Substitutions in a minibinder against a HIT family protein

The target is a HIT family protein from Schlegelella aquatica.

Target sequence: MRLADCELCLQPGGLPVWEGAAWRIVRVADPSFPAFYRVISRAHHREWTDVPPGERRVGMALVEAVEEALRSLLPESKINLASFGNVVAHVHWHVMARFAWDSHFPQPLWGLAQREADEAHLESLVRLLPALDQAVRQAASQAVASSGA

Starting binder, a 70-residue minibinder: RILTLPEQYERALRVAARKAPAKAIELARAYRESRRAPEEGQIVEIVLDERTGRIWVYYGDGSARIIRLG

Computed backbone of the complex, before any changes:
Amino acid sequence: MRLADCELCLQPGGLPVWEGAAWRIVRVADPSFPAFYRVISRAHHREWTDVPPGERRVGMALVEAVEEALRSLLPESKINLASFGNVVAHVHWHVMARFAWDSHFPQPLWGLAQREADEAHLESLVRLLPALDQAVRQAASQAVASSGA
Amino acid sequence: RILTLPEQYERALRVAARKAPAKAIELARAYRESRRAPEEGQIVEIVLDERTGRIWVYYGDGSARIIRLG
């Protein structure tokens, strides 16, 4: 089901990384948080429990796979997991690698900036983005293959 | 060597960002508005980070470049 005025029905929600039968994964182009992914339901569902139980299980396995991929390449990060929907009422999970040096730490993504992010750390993280995307892609594909048994 | 169109545009943005920051913002907006379907090596997104005075350029291969204004 698609809604004509839903941003996540009309647009990918970020830079495309992976797509499956019921879910897609994108990376958000946010300068404050370079390692920021979303696991987005392909169909329009307003609430988490509106998603069929089998699809919810796959969705959560994908959230976990994204976290594990991020932790593998960014072991110093603190992972944030969140699902809201106040602005776009279409089920999506944020999976973010946060750092003590990022512009907002320890504030949530909607909080006030606390500092200018360290430029050397930002540059190093930006250089890793293609590898992060590939790790997420591989982990997502493996999670789906495992769950189809 | 001959630069691709995305490489030519990135170079123009870097020059403008240094010499004429208001022009750099104008160029970034114009490119974003003319954006096509993504291809590897193509610019797929440009984000103006006004708080820190930066332009972020994202490419189809997942890479990004940061251009400082001023």
């Amino acid at each position: 089901m698609r809604l004509a005025d839903c941003e996540l029905c009309l647009q990918p929600g970020g830079l495309p990384v992976w797509e499956g039968a019921a879910w897609r994964i994108v990376r958000v182009a946010d300068p404050s948080f370079p390692a920021f992914y979303r696991v987005i339901s392909r169909a329009h569902h307003r609430e988490w429990t509106d998603v069929p139980p089998g699809e919810r299980r796959v969705g959560m396995a994908l959230v976990e796979a994204v976290e594990e991929a991020l932790r593998s390449l960014l072991p110093e990060s603190k992972i944030n997991l969140a699902s809201f929907g106040n602005v776009v009422a279409h089920v999506h999970w944020h999976v973010m690698a946060r750092f003590a040096w990022d512009s907002h730490f320890p504030q949530p993504l909607w909080g006030l900036a606390q500092r200018e992010a360290d430029e050397a750390h930002l540059e190093s993280l930006v250089r890793l983005l293609p590898a992060l995307d590939q790790a997420v892609r591989q982990a997502a594909s493996q999670a789906v293959a495992s769950s189809g048994a | 060597r001959i630069l691709t169109l995305p490489e030519q545009y990135e170079r123009a943005l870097r020059v403008a960002a240094r010499k004429a920051p208001a022009k750099a913002i104008e160029l970034a907006r114009a490119y974003r508005e003319s954006r096509r379907a993504p291809e590897e090596g193509q610019i797929v997104e440009i984000v103006l980070d006004e708080r820190t005075g930066r332009i972020w350029v994202y490419y189809g291969d997942g890479s990004a470049r940061i251009i400082r204004l001023g």

All structures and effects on binding here are computed, reflecting a model's judgement of the interface rather than any measurement.

Trial 1 makes Y58F and D61N. Binder Tyr58, on the second strand, rests against target Leu15 and Ala29, while binder Asp61, in a loop, grazes target Pro130. With these substitutions, predicted binding drops. The variant cannot be placed reliably on the target, and the loss of the hydroxyl cannot be separated from the loss of the charge.

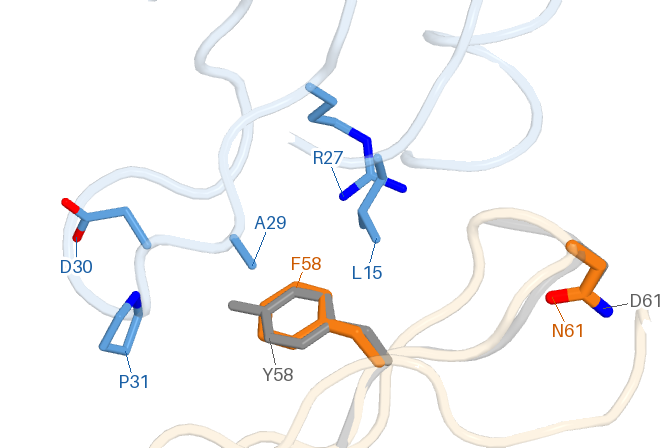
Y58F and D61N near target Leu15, Arg27, Ala29, Asp30 and Pro31, with old side chains in gray, new ones in orange and target residues in blue. Dashes in these pictures mark polar contacts in a single prediction; the text goes by what most predictions agree on, which may be fewer bonds.

Trial 2 makes I66E in the starting design. Binder Ile66, on the third strand, lightly touches target Val126. In this variant, the modelled interaction is weakened. No dependable binding arrangement emerges, perhaps because a carboxylate is poorly accommodated beside a nonpolar valine.

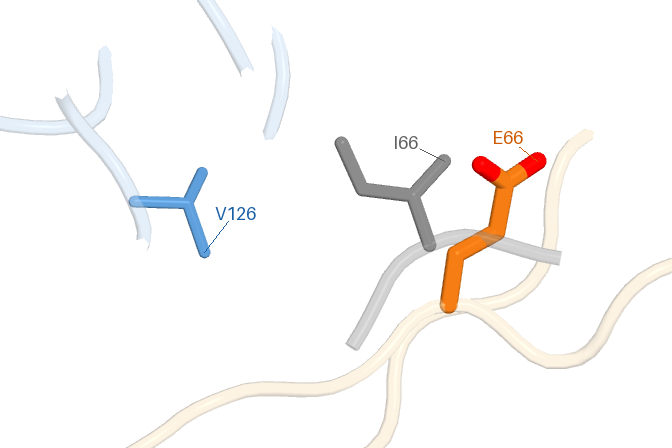
I66E beside target Val126.

Trial 3 combines G62E and I66W, both on the third strand. Binder Gly62 makes a backbone hydrogen bond to target Arg27, and binder Ile66 brushes target Val126. Versus the starting design, the pair is predicted to bind worse. Its position on the target is uncertain. Both substitutions add bulk, and either could crowd the strand.

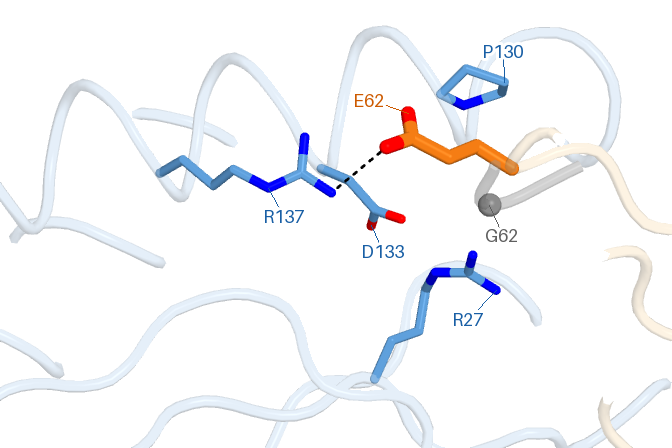
G62E with target Arg27, Pro130, Asp133 and Arg137.

Trial 4 makes Y58N, replacing the binder ring that lies against target Leu15 and Ala29. The substitution appears unfavorable to predicted binding. The model finds no convincing placement, probably because a short, polar asparagine cannot cover these nonpolar side chains. The starting sequence remains the working design.

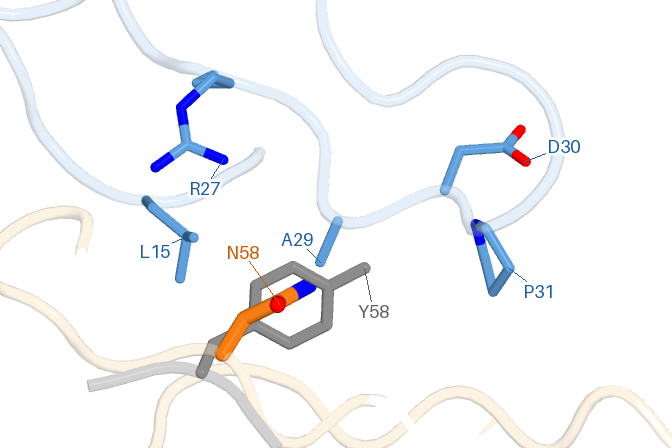
Y58N, overlaid on the earlier design's pose, with target Leu15, Arg27, Ala29, Asp30 and Pro31.

Trial 5 makes E45R and A64V. Binder Glu45, on the first strand, grazes target Leu15 and Ala29, and binder Ala64, on the third, just reaches target Val126. Predicted binding rises sharply. Arg45 now lies against target Leu15, and Val64 nestles against target Val126 and Leu129. The branched valine plausibly fills nonpolar space that alanine leaves open, although this trial alone cannot divide the credit. Both substitutions enter the working design.

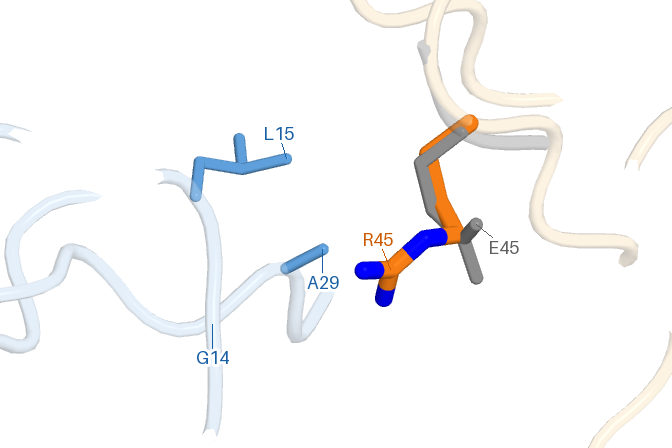
E45R with target Gly14, Leu15 and Ala29.

Trial 6 makes G60A in a binder loop, where the glycine has no lasting contact with the target. The modelled interaction is preserved. Alanine makes no lasting contact either, and the loop seems to tolerate the added methyl group. The working design keeps Gly60.

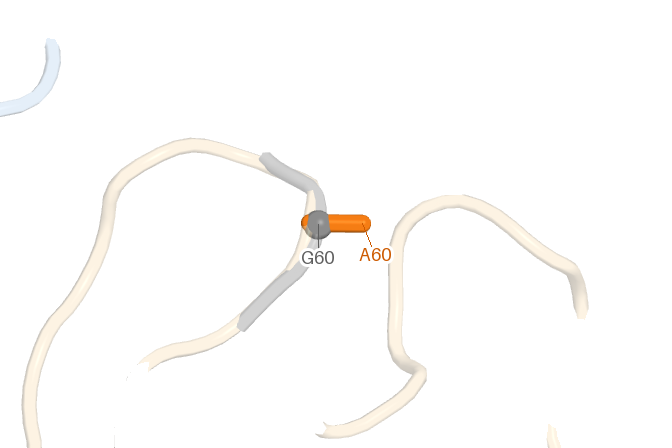
G60A, with no target residue near enough to draw.

Trial 7 makes V64F, at the binder position that sits against target Val126 and Leu129. Versus the working design, the variant is predicted to bind far worse. It has no reliable docked position. Phenylalanine is still hydrophobic, so size and shape are the likely problem: a rigid ring may hold the strand away from the target helix.

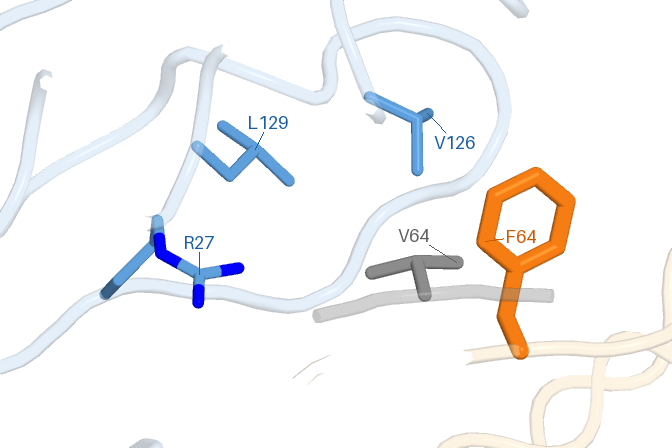
V64F with target Arg27, Val126 and Leu129.

Trial 8 makes R54K and S63T. In the working design, binder Arg54 on the second strand skims target Glu119 and Leu122, and binder Ser63 on the third skims target Pro130. Together the substitutions look unfavorable to computed binding. Lys54 forms a salt bridge with target Glu119 and Thr63 settles against target Pro130, while binder Arg68 stops resting on Glu119. The new contacts do not explain the decline, and neither substitution can be singled out.

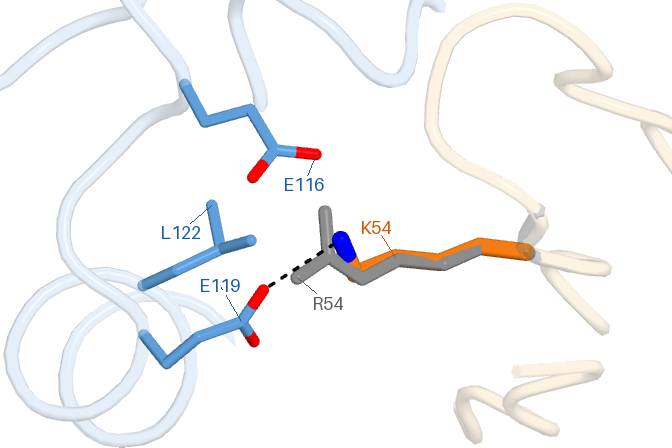
R54K with target Glu116, Glu119 and Leu122.

Trial 9 returns to Y58N, now alongside Arg45 and Val64. Binder Tyr58 still covers target Leu15 and Ala29. Predicted binding drops steeply. Again the binder cannot be placed with assurance, which suggests that the contacts gained in trial 5 cannot stand in for the ring.

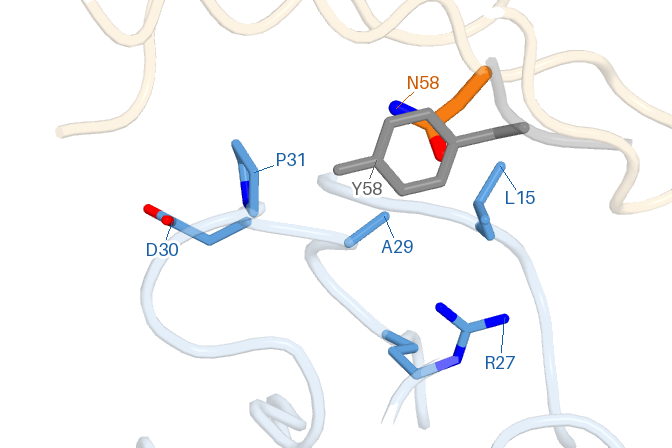
Y58N with target Leu15, Arg27, Ala29, Asp30 and Pro31.

Trial 10 pairs R54Y with G62M. Binder Arg54 lightly touches target Glu119 and Leu122, and the backbone of binder Gly62 hydrogen bonds to target Arg27. The modelled interaction is greatly weakened, and no trustworthy pose results. Both variants that give position 62 a side chain fare worse, hinting at limited room there, but each carries a second substitution that could be responsible.

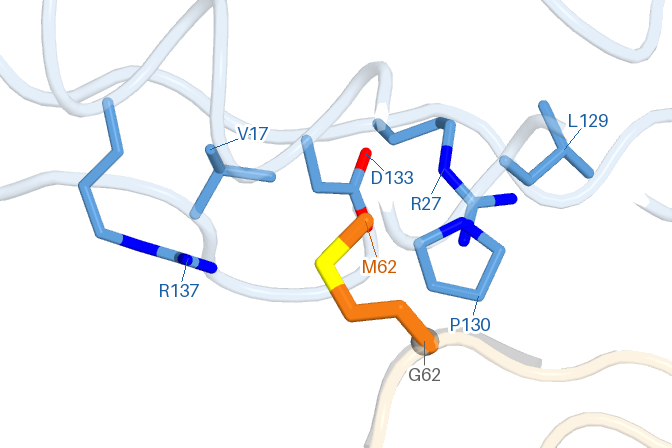
G62M, overlaid on the earlier design's pose, with target Val17, Arg27, Leu129, Pro130, Asp133 and Arg137.

Trial 11 makes Y58D at the binder position facing target Leu15 and Ala29. Versus the working design, it is expected to bind far worse. The binder's placement is again unresolved. Like asparagine, aspartate probably leaves the nonpolar patch uncovered, and it brings a charge that would be costly to bury.

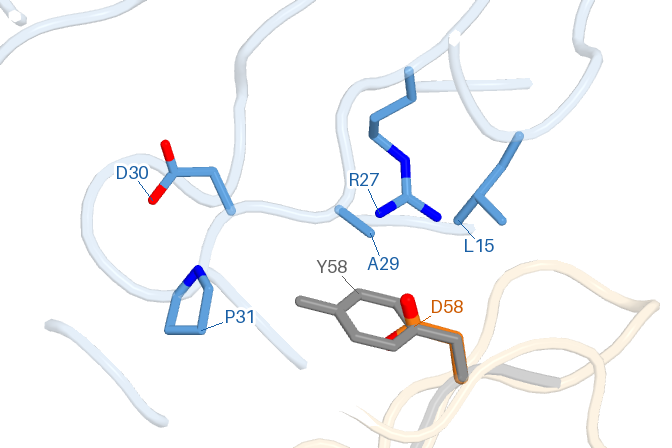
Y58D, overlaid on the earlier design's pose, with target Leu15, Arg27, Ala29, Asp30 and Pro31.

Trial 12 makes I25R on the binder's second helix, where the isoleucine has no persistent contact with the target. The substitution appears favorable to predicted binding. Arg25 has no persistent contact either. Elsewhere, binder Arg54 gains a salt bridge with target Glu119, and binder Arg68 loses its packing against that residue. Any effect is presumably indirect, and the contacts do not establish its cause. I25R joins the working design.

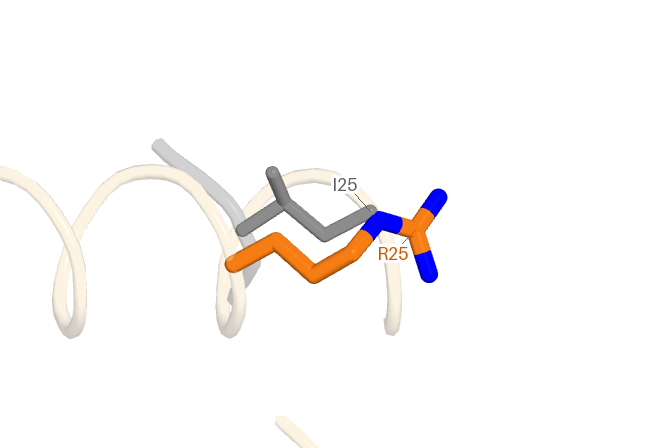
I25R, with no target residue close enough to show.

Trial 13 repeats G60A in the presence of Arg25. Binder Gly60 still holds no steady contact with the target. Predicted binding stays level. Ala60 also stays clear, while binder Arg68 regains its packing on target Glu119 and binder Arg54 loses its salt bridge there. This exchange makes little difference, so that salt bridge alone is unlikely to explain trial 12. Gly60 stays.

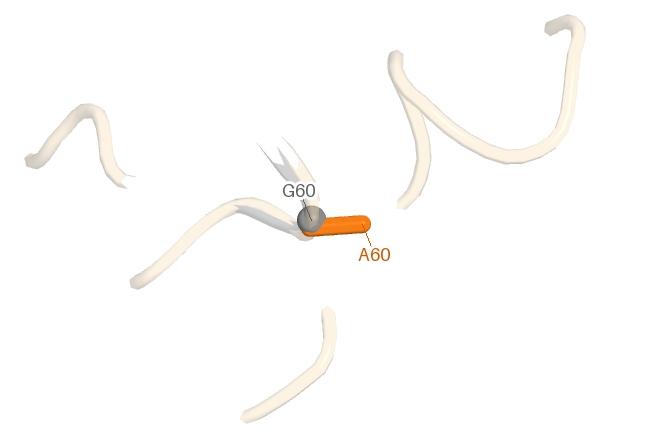
G60A, with no target residue within drawing range.

Trial 14 makes R45E and Y59F. Binder Arg45 leans on target Leu15, while binder Tyr59, on the second strand, does not consistently touch the target. The computed interaction is preserved. Glu45 rests against target Ala29 instead, and Phe59 makes no regular contact, so one modest contact seems to replace another. Neither substitution is kept.

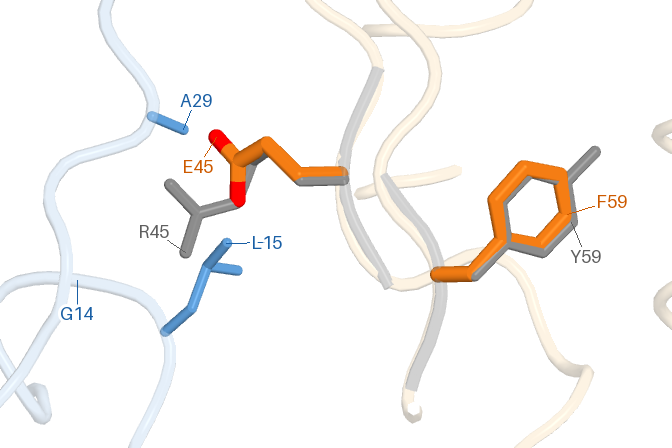
R45E and Y59F, with target Gly14, Leu15 and Ala29.

Trial 15 makes R35L and R45E. Binder Arg35, on the second helix, has no sustained contact with the target, and binder Arg45 lies against target Leu15. Versus the working design, the variant is predicted to bind about equally well. Leu35 stays off the interface, which probably explains why it is tolerated, and Glu45 again meets target Ala29. The working design is unchanged.

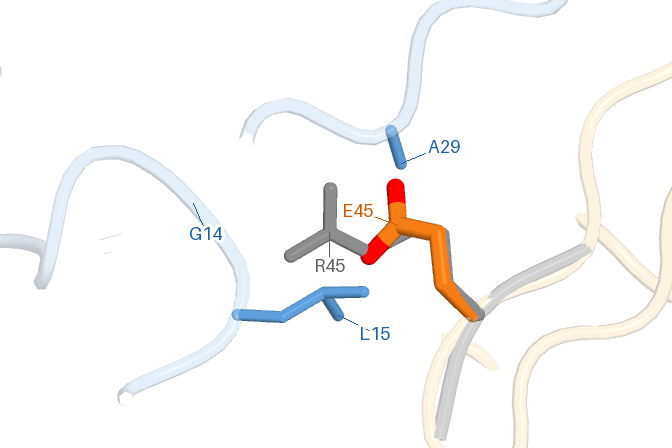
R45E with target Gly14, Leu15 and Ala29.

Trial 16 makes R45E alone, replacing the binder arginine that touches target Leu15. The substitution seems inconsequential for predicted binding. Glu45 once more contacts target Ala29. Either residue can probably offer the carbon part of its side chain to this nonpolar patch, whatever the charge at its tip. Since undoing E45R costs little here, A64V is the likely source of the gain in trial 5. Arg45 is retained.

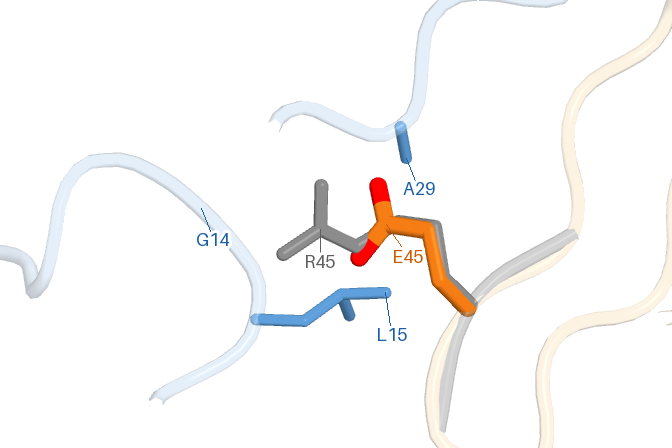
R45E as a single substitution, beside target Gly14, Leu15 and Ala29.

Trial 17 makes V57L on the binder's second strand, where the valine makes no steady contact with the target. Predicted binding stays level. Leucine makes none either. Side chains alternate along a strand, so this one probably points away from the face that binder Trp56 and Tyr58 present to the target. Val57 stays.

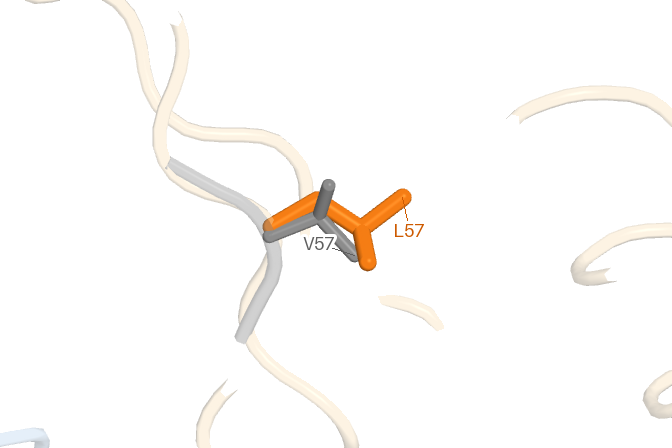
V57L, with no target residue near enough to appear.

Trial 18 makes D49A and Y58F. Binder Asp49, on the first strand, sits against target Pro31, and binder Tyr58 against target Leu15 and Ala29. The modelled interaction is much weakened, with no credible placement on the target. Both variants containing Phe58 lose ground, so the tyrosine hydroxyl may matter, but Y58F is never tested alone and D49A could contribute.

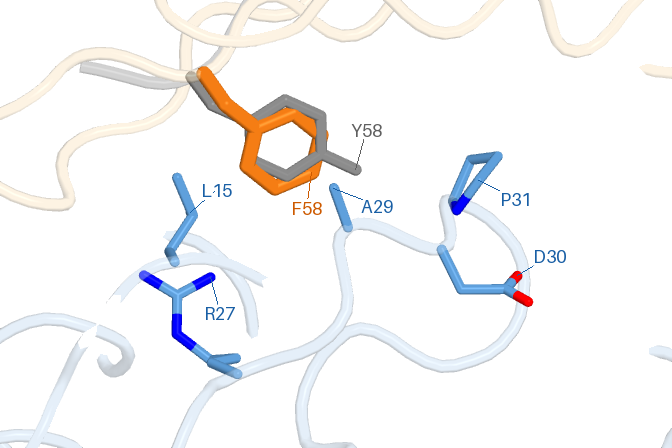
Y58F with target Leu15, Arg27, Ala29, Asp30 and Pro31.

The best design overall is that of trial 12, carrying I25R, E45R and A64V. It is predicted to bind far better than the starting binder, and its interface is modelled with confidence.

Final sequence: RILTLPEQYERALRVAARKAPAKARELARAYRESRRAPEEGQIVRIVLDERTGRIWVYYGDGSVRIIRLG

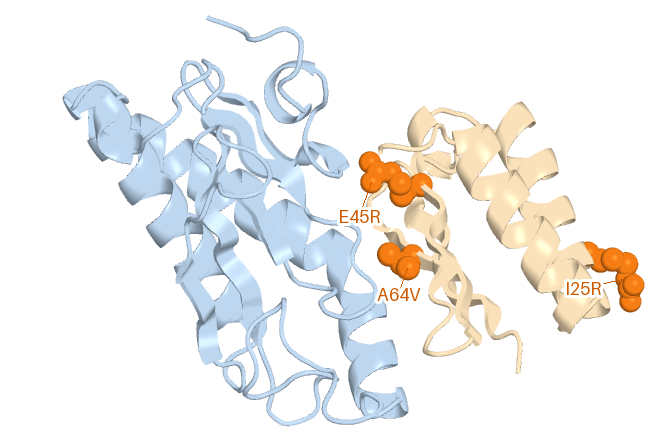
The final complex, with the target in pale blue, the binder in pale orange and the side chains that differ from the start as orange spheres.

For this target, the predictions favor a sheet that presents closely fitted nonpolar side chains. Binder position 64 does best with valine against target Val126 and Leu129; alanine appears too small and phenylalanine too large. Position 58 favors tyrosine over target Leu15 and Ala29, and short polar or acidic replacements are best avoided. Binder Trp56 spans target Pro31, Pro34, Leu122 and Val126 and looks central, though it is never varied. Binder Val47 and Asp49 also meet target Pro31. Glycine is the safest choice at binder position 62, whose backbone bonds to target Arg27, and glutamate is disfavored at position 66 beside target Val126.

Around this core, the final model has salt bridges from binder Arg54 to target Glu119 and from binder Arg68 to target Glu119 and Glu123, so positive side chains suit that edge, although an added bridge does not guarantee better predicted binding. Binder Ile2 touches target Glu7 and Gln11, and binder Arg51 touches target Ala113, both untested. Position 45 accepts arginine or glutamate, and the substitutions tried at 35, 57, 59 and 60 make little difference. Away from the interface, the predictions favor arginine at binder position 25, for reasons the contacts leave open.